# Designing a minibinder against a DUF6898 domain-containing protein

A loop proline, flanked by two acidic residues, marked this site on a DUF6898 domain-containing protein from Alphaproteobacteria. The site also included strand isoleucines and a second acidic loop bearing a tryptophan.

Target sequence: MSDATGSDDGDWEAIIEFRRIGTALQVIAIDPETGREVSMVGDPRLSRHELGRLAAQKLRYVLTKHADQSNG

Starting binder, 82 residues: SPVEAFVRAARRALRPLAEALEREVERLLEEQDTPEIRRLLIIVRFLRAKLDSKEALSAREVRRIARALSNHAVRVARIAAQ

Folding the sequences together gives this model.
């Protein structure tokens, strides 16, 4: 199930996917513009909204770090 | 405003492109079921849904959608040529 967690003009929405791997829940955030993705193991005590926000935050950090390094 | 007019025009132009790209990715997936093509379908469907929604889009968001469709159209064309 995909869930987008965006807000306004300043925030780019990420595609959130959930995949169950055995007893663990994998949370995947995908940047729609580039197709870059990150994943994390989801704490089963957290809601899907909370997990989606954490994964999107991780993605945003990775995209920002990558952009800084590749900016010539 | 000129910005609002640009967003409306761009949204209208991008919709059929997103729809066509979605159909092409669906065709490719029928031919070859790979993680790369599954990922592209997820992305393209997300982009088409954003364009179809009633939510307002900023100029920045529309530009990002246009760039995303362009990036993924190139990827789709590369896959289709294989």
């Amino acid at each position: 199930m995909s869930d987008a967690t965006g807000s306004d003009d300043g925030d780019w929405e990420a595609i959130i996917e959930f995949r169950r791997i055995g007893t663990a829940l994998q949370v995947i955030a995908i940047d729609p513009e580039t197709g870059r993705e990150v994943s994390m193991v989801g704490d089963p005590r957290l809601s899907r909204h909370e997990l989606g926000r954490l994964a999107a935050q991780k993605l945003r950090y990775v995209l920002t770090k990558h952009a800084d390094q590749s900016n010539g | 405003s000129p910005v609002e007019a640009f967003v409306r025009a761009a949204r209208r132009a991008l919709r059929p492109l997103a729809e066509a790209l979605e159909r092409e990715v669906e065709r490719l997936l029928e031919e070859q079921d790979t993680p790369e093509i599954r990922r592209l379908l997820i992305i393209v469907r997300f982009l088409r849904a954003k364009l179809d929604s009633k939510e307002a889009l900023s100029a920045r968001e529309v530009r990002r959608i246009a760039r995303a469709l362009s990036n993924h159209a190139v990827r789709v064309a590369r896959i289709a040529a294989q």

Every structure and binding outcome here came from computation, not experiment.

The binder's second helix laid Ile42, Ile43 and Phe46 across target Ile15, Ile30 and Pro32, while its third helix met target Trp12 and the proline's loop. Each candidate mutated the baseline, meaning the best design so far. Residues belong to the binder unless labelled as the target's.

## Arg67→His

Arg67, on helix 3, formed a salt bridge with target Glu33. Swapping in histidine was predicted to leave an equally good binder, and the baseline stayed. His67 lay against the same glutamate and hydrogen-bonded to it, perhaps compensating for the lost charge pair.

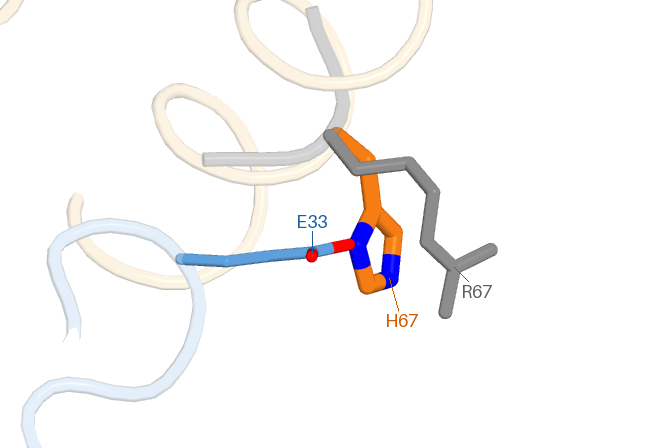
Arg67→His beside target Glu33, with the old side chain gray, the new one orange and target residues blue. The close-ups each come from a single predicted structure, whose polar contacts are dashed; a bond that most other predictions lack is treated as absent in the text.

## Phe46→Leu and Arg60→Thr

Phe46 rested on target Ala4, Ile15 and Pro32, while Arg60, on helix 3, grazed target Gly10. The model indicated severely impaired binding, and the pair was dropped. No reliable pose emerged. Losing the aromatic ring was a plausible cause, but neither mutation was isolated.

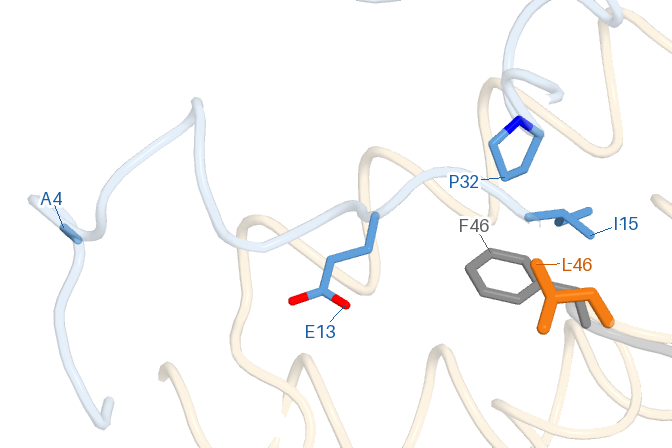
Phe46→Leu with target Ala4, Glu13, Ile15 and Pro32.

## Phe46→Ile

Isoleucine next replaced the same ring over target Ile15 and Pro32. This mutation was predicted to disfavor binding and was not kept. Ile46 retained only target Ile15. Leu47 and Lys50 reached target Trp12, but Lys50 lost its salt bridge to target Glu13, and Asn71 its hydrogen bond to target Glu33. A shorter, branched side chain probably could not span the patch.

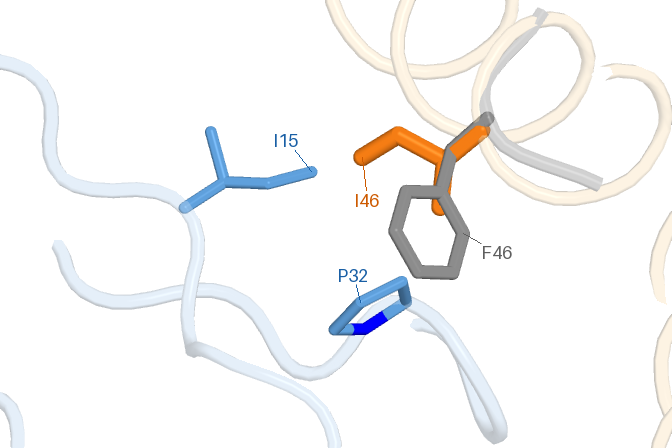
Phe46→Ile with target Ile15 and Pro32, the old binder laid onto the new pose.

## Phe46→Trp

Here tryptophan replaced the phenylalanine covering target Ala4, Ile15 and Pro32. The binder showed a predicted gain in affinity and became the baseline. Trp46 kept target Ile15 and Pro32, though not Ala4; its broader ring probably covered that hydrophobic surface more fully.

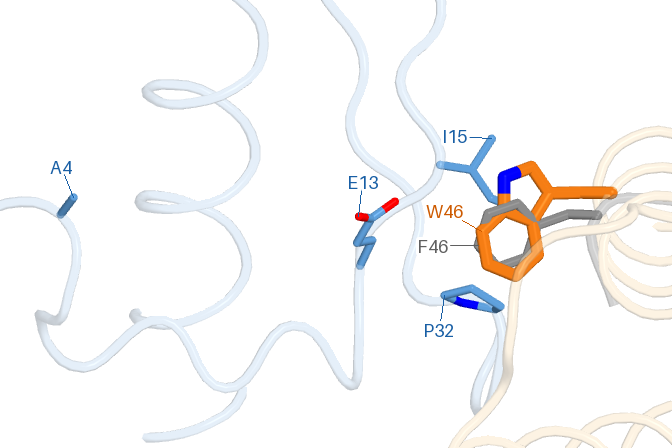
Phe46→Trp with target Ala4, Glu13, Ile15 and Pro32.

## Ile42→Ala and Ala68→Gly

In this baseline, Ile42 leaned on target Glu17, and Ala68, on helix 3, on target Glu33. Carrying both truncations, the binder was expected to attach about as firmly, so the baseline stood. Both contacts faded, while Trp46 reached target Glu13, possibly offsetting the loss.

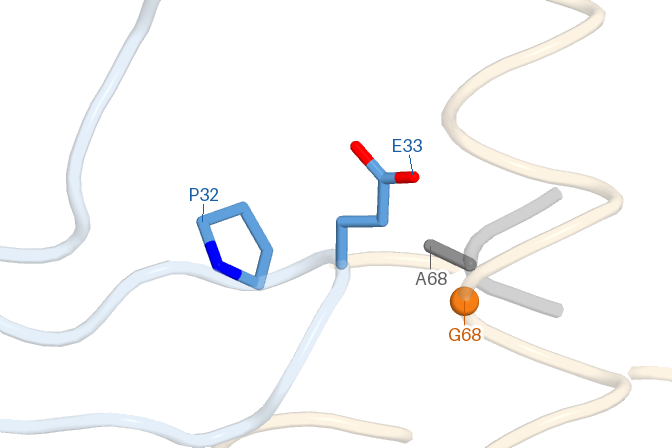
Ala68→Gly with target Pro32 and Glu33.

## Trp46→Leu, Arg64→Tyr and His72→Lys

Trp46 covered target Ile15 and Pro32. On helix 3, Arg64 touched target Trp12 and paired with target Glu33, while His72 hydrogen-bonded to the backbone of target Pro32. With these mutations, the modelled grip was far worse, and they were discarded. There was no trustworthy pose to interpret, as with the earlier candidate containing Leu46.

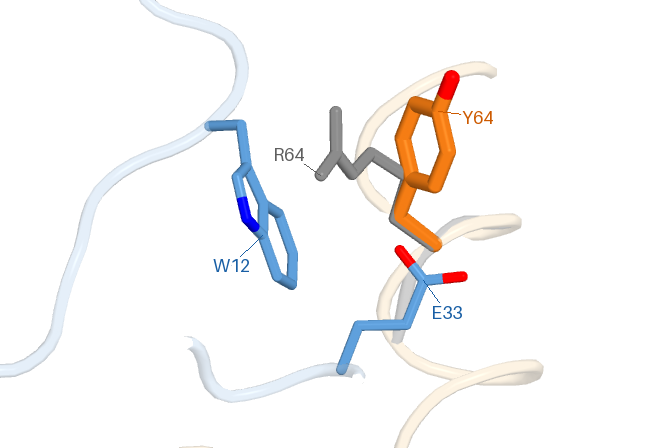
Arg64→Tyr with target Trp12 and Glu33, the variant laid onto the earlier design's pose.

## Arg64→Tyr, Arg67→Gln and Arg75→Ser

Arg64 and Arg67 both formed salt bridges with target Glu33; farther along helix 3, Arg75 brushed target Thr34 and Gly35. Replacing all three left a comparable binder in the prediction, and the baseline remained.

The pose shifted. Tyr64 contacted target Trp12, Pro32 and Glu33, hydrogen-bonding to target Asp31 and the target Glu33 backbone. Gln67 still touched that glutamate, while Ser75 had no stable partner. The tyrosine's contacts may have made up for the missing salt bridges.

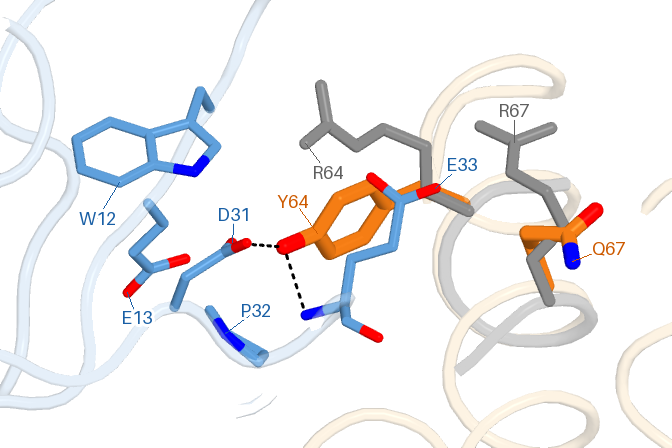
Arg64→Tyr and Arg67→Gln with target Trp12, Glu13, Asp31, Pro32 and Glu33.

## Trp46→Val

Valine replaced the ring lying on target Ile15 and Pro32. The model reported impaired binding, so tryptophan stayed. Val46 reached both residues, but the pose moved, and Arg67 and Asn71 lost their polar links to target Glu33. Seating so small a side chain may have pulled helix 3 out of register.

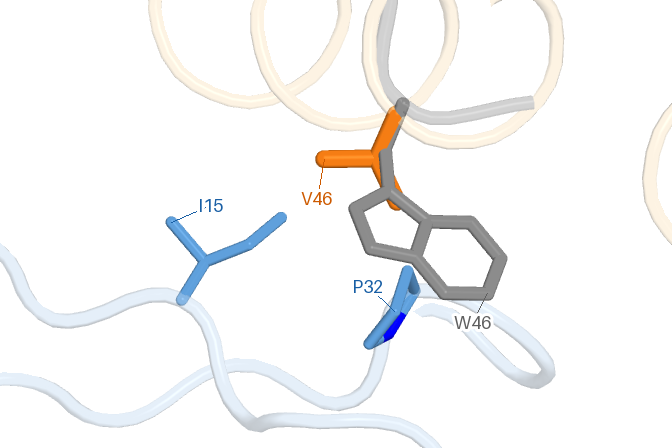
Trp46→Val with target Ile15 and Pro32, the old binder laid onto the new pose.

## His72→Lys

His72, the hydrogen-bond partner of the target Pro32 backbone, was now mutated alone. Lysine here was predicted to disfavor binding strongly and was rejected. It only skimmed the target loop, and Arg39, on helix 2, lost its packing against target Ile30 and Glu37. A flexible lysine apparently could not reproduce histidine's well-placed bond, which might also help explain the earlier triple mutant containing Lys72.

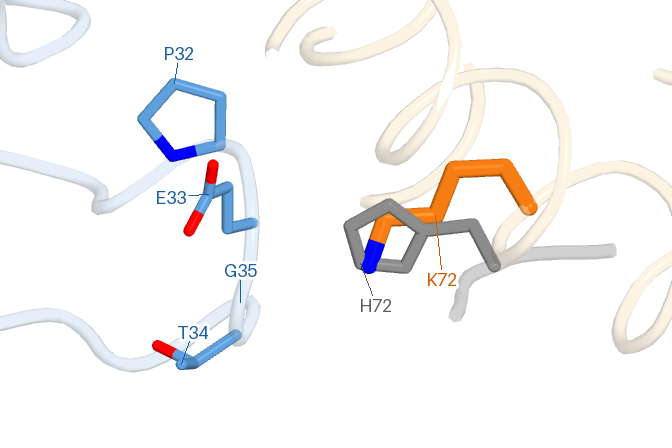
His72→Lys with target Pro32, Glu33, Thr34 and Gly35.

## Ile42→Ala, Arg48→Lys and Ser58→Thr

Ile42 touched target Glu17; Arg48, on helix 2, and Ser58, in the following loop, had no lasting target contacts. After these mutations, computed affinity fell below the baseline, which was retained. Ala42 scarcely reached the target, Lys48 and Thr58 stayed unengaged, and Arg39 left target Ile30. Reduced packing may have mattered, although Ala42 had been tolerated alongside Gly68.

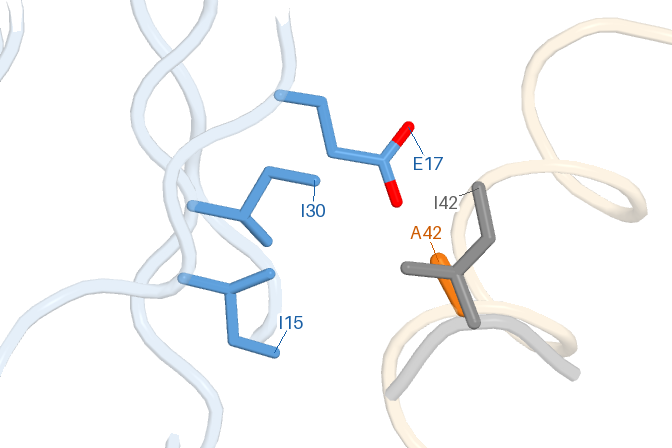
Ile42→Ala with target Ile15, Glu17 and Ile30.

## Ile42→Leu, Lys54→Pro and Glu55→Arg

Ile42 again started against target Glu17, while loop residues Lys54 and Glu55 had no regular target partner. Carrying these mutations, the binder was predicted to attach more firmly, and all three entered the baseline.

Leu42 contacted target Ile15 and Glu17, Trp46 reached target Glu13, and Ser58 hydrogen-bonded to target Asp11. Arg55 brought positive charge just within reach of target Glu13, and Pro54 may have stiffened the loop. Packing, charge and rigidity could each have contributed.

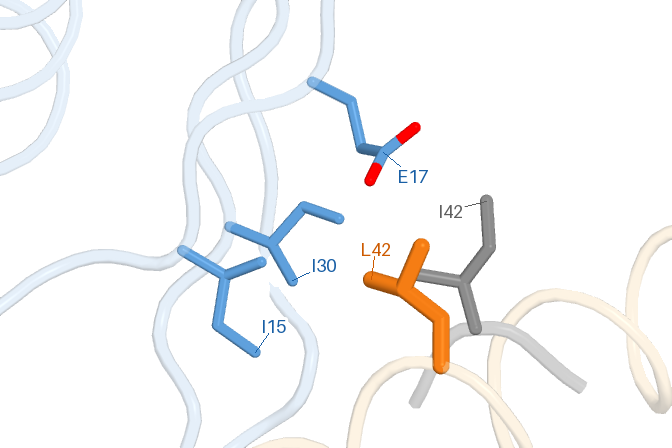
Ile42→Leu with target Ile15, Glu17 and Ile30.

## Leu42→Arg and Ile43→Tyr

Leu42 lay on target Ile15 and Glu17, and Ile43 nestled among target Ile15, Ile30 and Pro32. With both replaced, the predicted grip was much poorer, and neither mutation was kept. The binder could not be placed reliably. Added charge and bulk plausibly disrupted the snug hydrophobic fit.

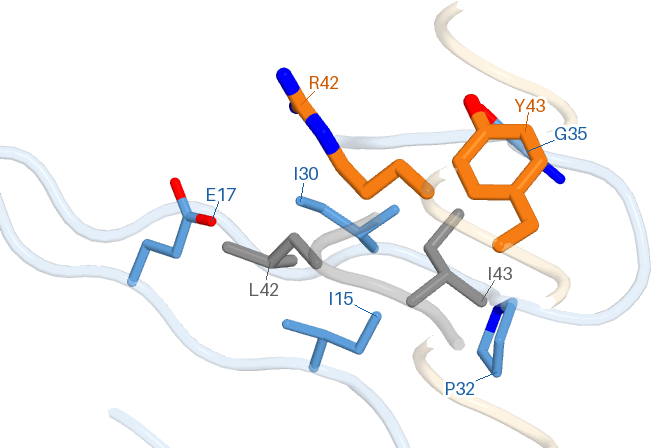
Leu42→Arg and Ile43→Tyr with target Ile15, Glu17, Ile30, Pro32 and Gly35.

## Arg15→Val and Ala68→Gly

Arg15, on helix 1, made no persistent target contact, whereas Ala68 touched target Glu33. Swapping in valine and glycine gave a stronger predicted binder, which became the baseline. Val15 remained unengaged and Gly68 only grazed target Pro32 and Glu33, so the contacts did not explain the gain.

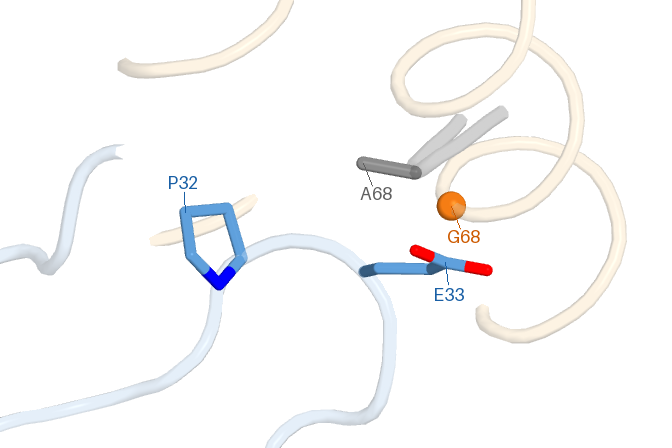
Ala68→Gly beside target Pro32 and Glu33.

## Ser58→Val, Arg60→Pro and Glu61→Leu

All three residues met target Asp11: Ser58 through a hydrogen bond, Arg60 through a salt bridge, and Glu61 despite their like charges. The model indicated impaired binding, and the baseline held. Val58 and Pro60 lost touch with the target, and Leu61 merely brushed target Glu13. Losing those polar bonds probably outweighed any relief from repulsion, and proline may have disturbed helix 3.

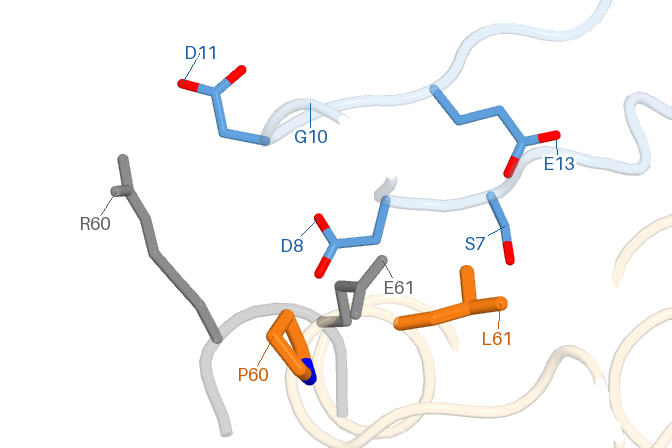
Arg60→Pro and Glu61→Leu with target Ser7, Asp8, Gly10, Asp11 and Glu13.

## Leu17→Val and Leu47→His

Leu17, on helix 1, had no stable target contact; Leu47, on helix 2, just reached target Pro32. The pair had a roughly neutral influence on predicted binding and was not adopted. His47 settled against that proline, and Arg67 gained a salt bridge to target Asp8 while Arg60 lost its own to target Asp11, suggesting an even trade.

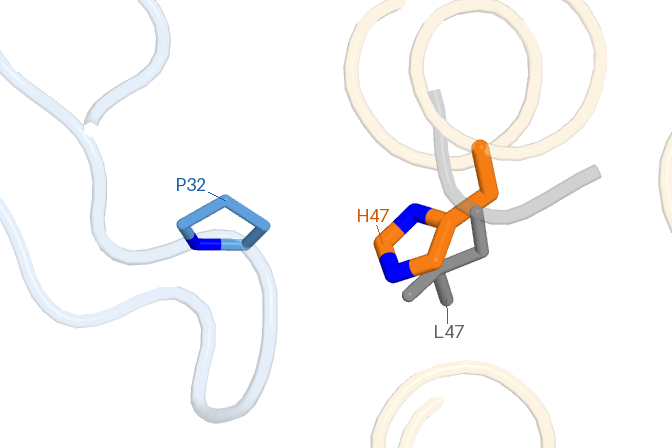
Leu47→His with target Pro32.

## Leu42→Gln, Glu61→Ala and Arg67→Lys

Leu42 touched target Glu17, Glu61 sat near target Asp11 and Glu13, and Arg67 rested on target Glu33. After the mutations, computed affinity was about level with the baseline, which stayed. Lys67 preserved its contact, while Gln42 and Ala61 made only glancing ones. Less repulsion and a new salt bridge from Arg39 to target Glu17 may have balanced the looser packing.

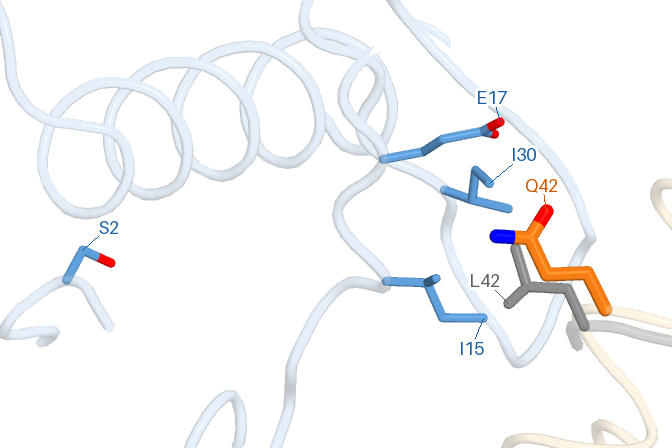
Leu42→Gln with target Ser2, Ile15, Glu17 and Ile30.

## Ala5→Arg

Ala5 lay on helix 1, outside the interface. Carrying arginine there, the binder was expected to attach with similar firmness, and alanine was retained. Arg5 found no target partner either, which probably explained the indifference.

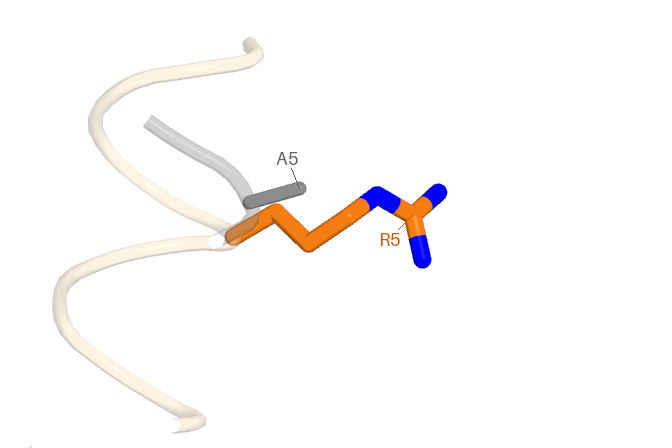
Ala5→Arg, with no target residue close enough to be drawn.

## Arg64→Lys and Gly68→Ser

Arg64 lay against target Trp12 and hydrogen-bonded to the target Asp11 backbone; Gly68 skimmed target Pro32 and Glu33. With these mutations, the modelled grip was far weaker, and both were dropped. Lys64 exchanged its predecessor's contacts for a salt bridge to target Asp9, while Ser68 added none. Lysine lacks arginine's flat guanidinium group, which suits aromatic packing, but serine could also have contributed to the loss.

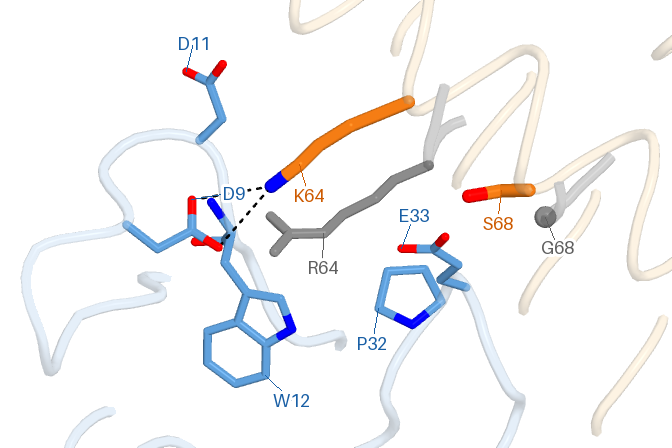
Arg64→Lys and Gly68→Ser with target Asp9, Asp11, Trp12, Pro32 and Glu33.

## Arg60→His

Arg60 pressed against target Asp11 and formed a salt bridge with it. Swapping in histidine left a weaker predicted binder, so arginine stayed. His60 kept the contact without the bridge, and Arg64 moved from the target Asp11 backbone to other partners. Shorter and mostly uncharged, histidine probably anchored this acidic loop less well.

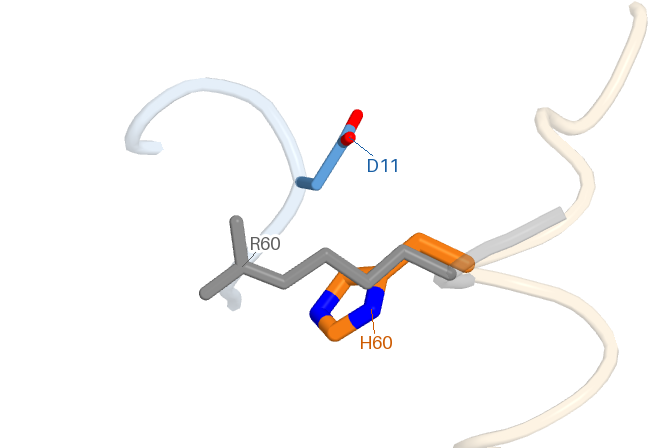
Arg60→His with target Asp11.

## The final design and what the target wants

The best design was the baseline established by Arg15→Val and Ala68→Gly, which also carried Phe46→Trp, Ile42→Leu, Lys54→Pro and Glu55→Arg. It was predicted to bind far better than the start, with a confidently modelled interface.

Final sequence: SPVEAFVRAARRALVPLAEALEREVERLLEEQDTPEIRRLLLIVRWLRAKLDSPRALSAREVRRIARGLSNHAVRVARIAAQ

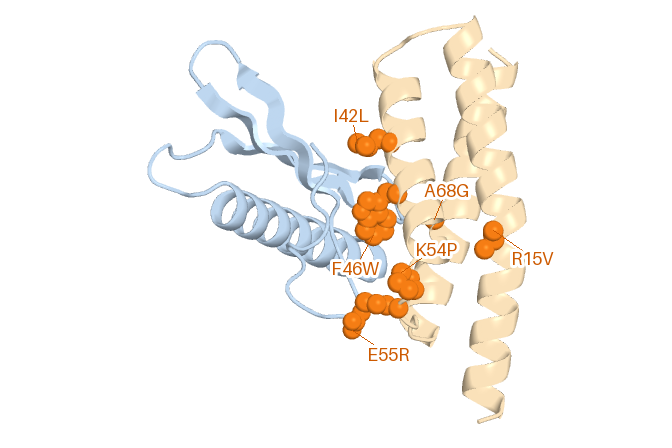
The final complex, with the target pale blue, the binder pale orange and side chains differing from the start as orange spheres.

On helix 2, the predictions favored a broad aromatic at position 46, preferably tryptophan, over target Ile15 and Pro32. Every smaller aliphatic tried there fared worse. Ile43 and Leu42 completed the patch; position 42 allowed some variation, but arginine there together with Tyr43 was strongly disfavored.

On helix 3, they favored histidine at 72 for the target Pro32 backbone, arginine at 60 for target Asp11, and a flat group at 64 against target Trp12: arginine or, in one combination, tyrosine. Position 67 was permissive, and the best design had glycine at 68. Positive charge alone did not satisfy this acidic site: the predictions argued against lysine at 72, and against lysine at 64 paired with serine at 68.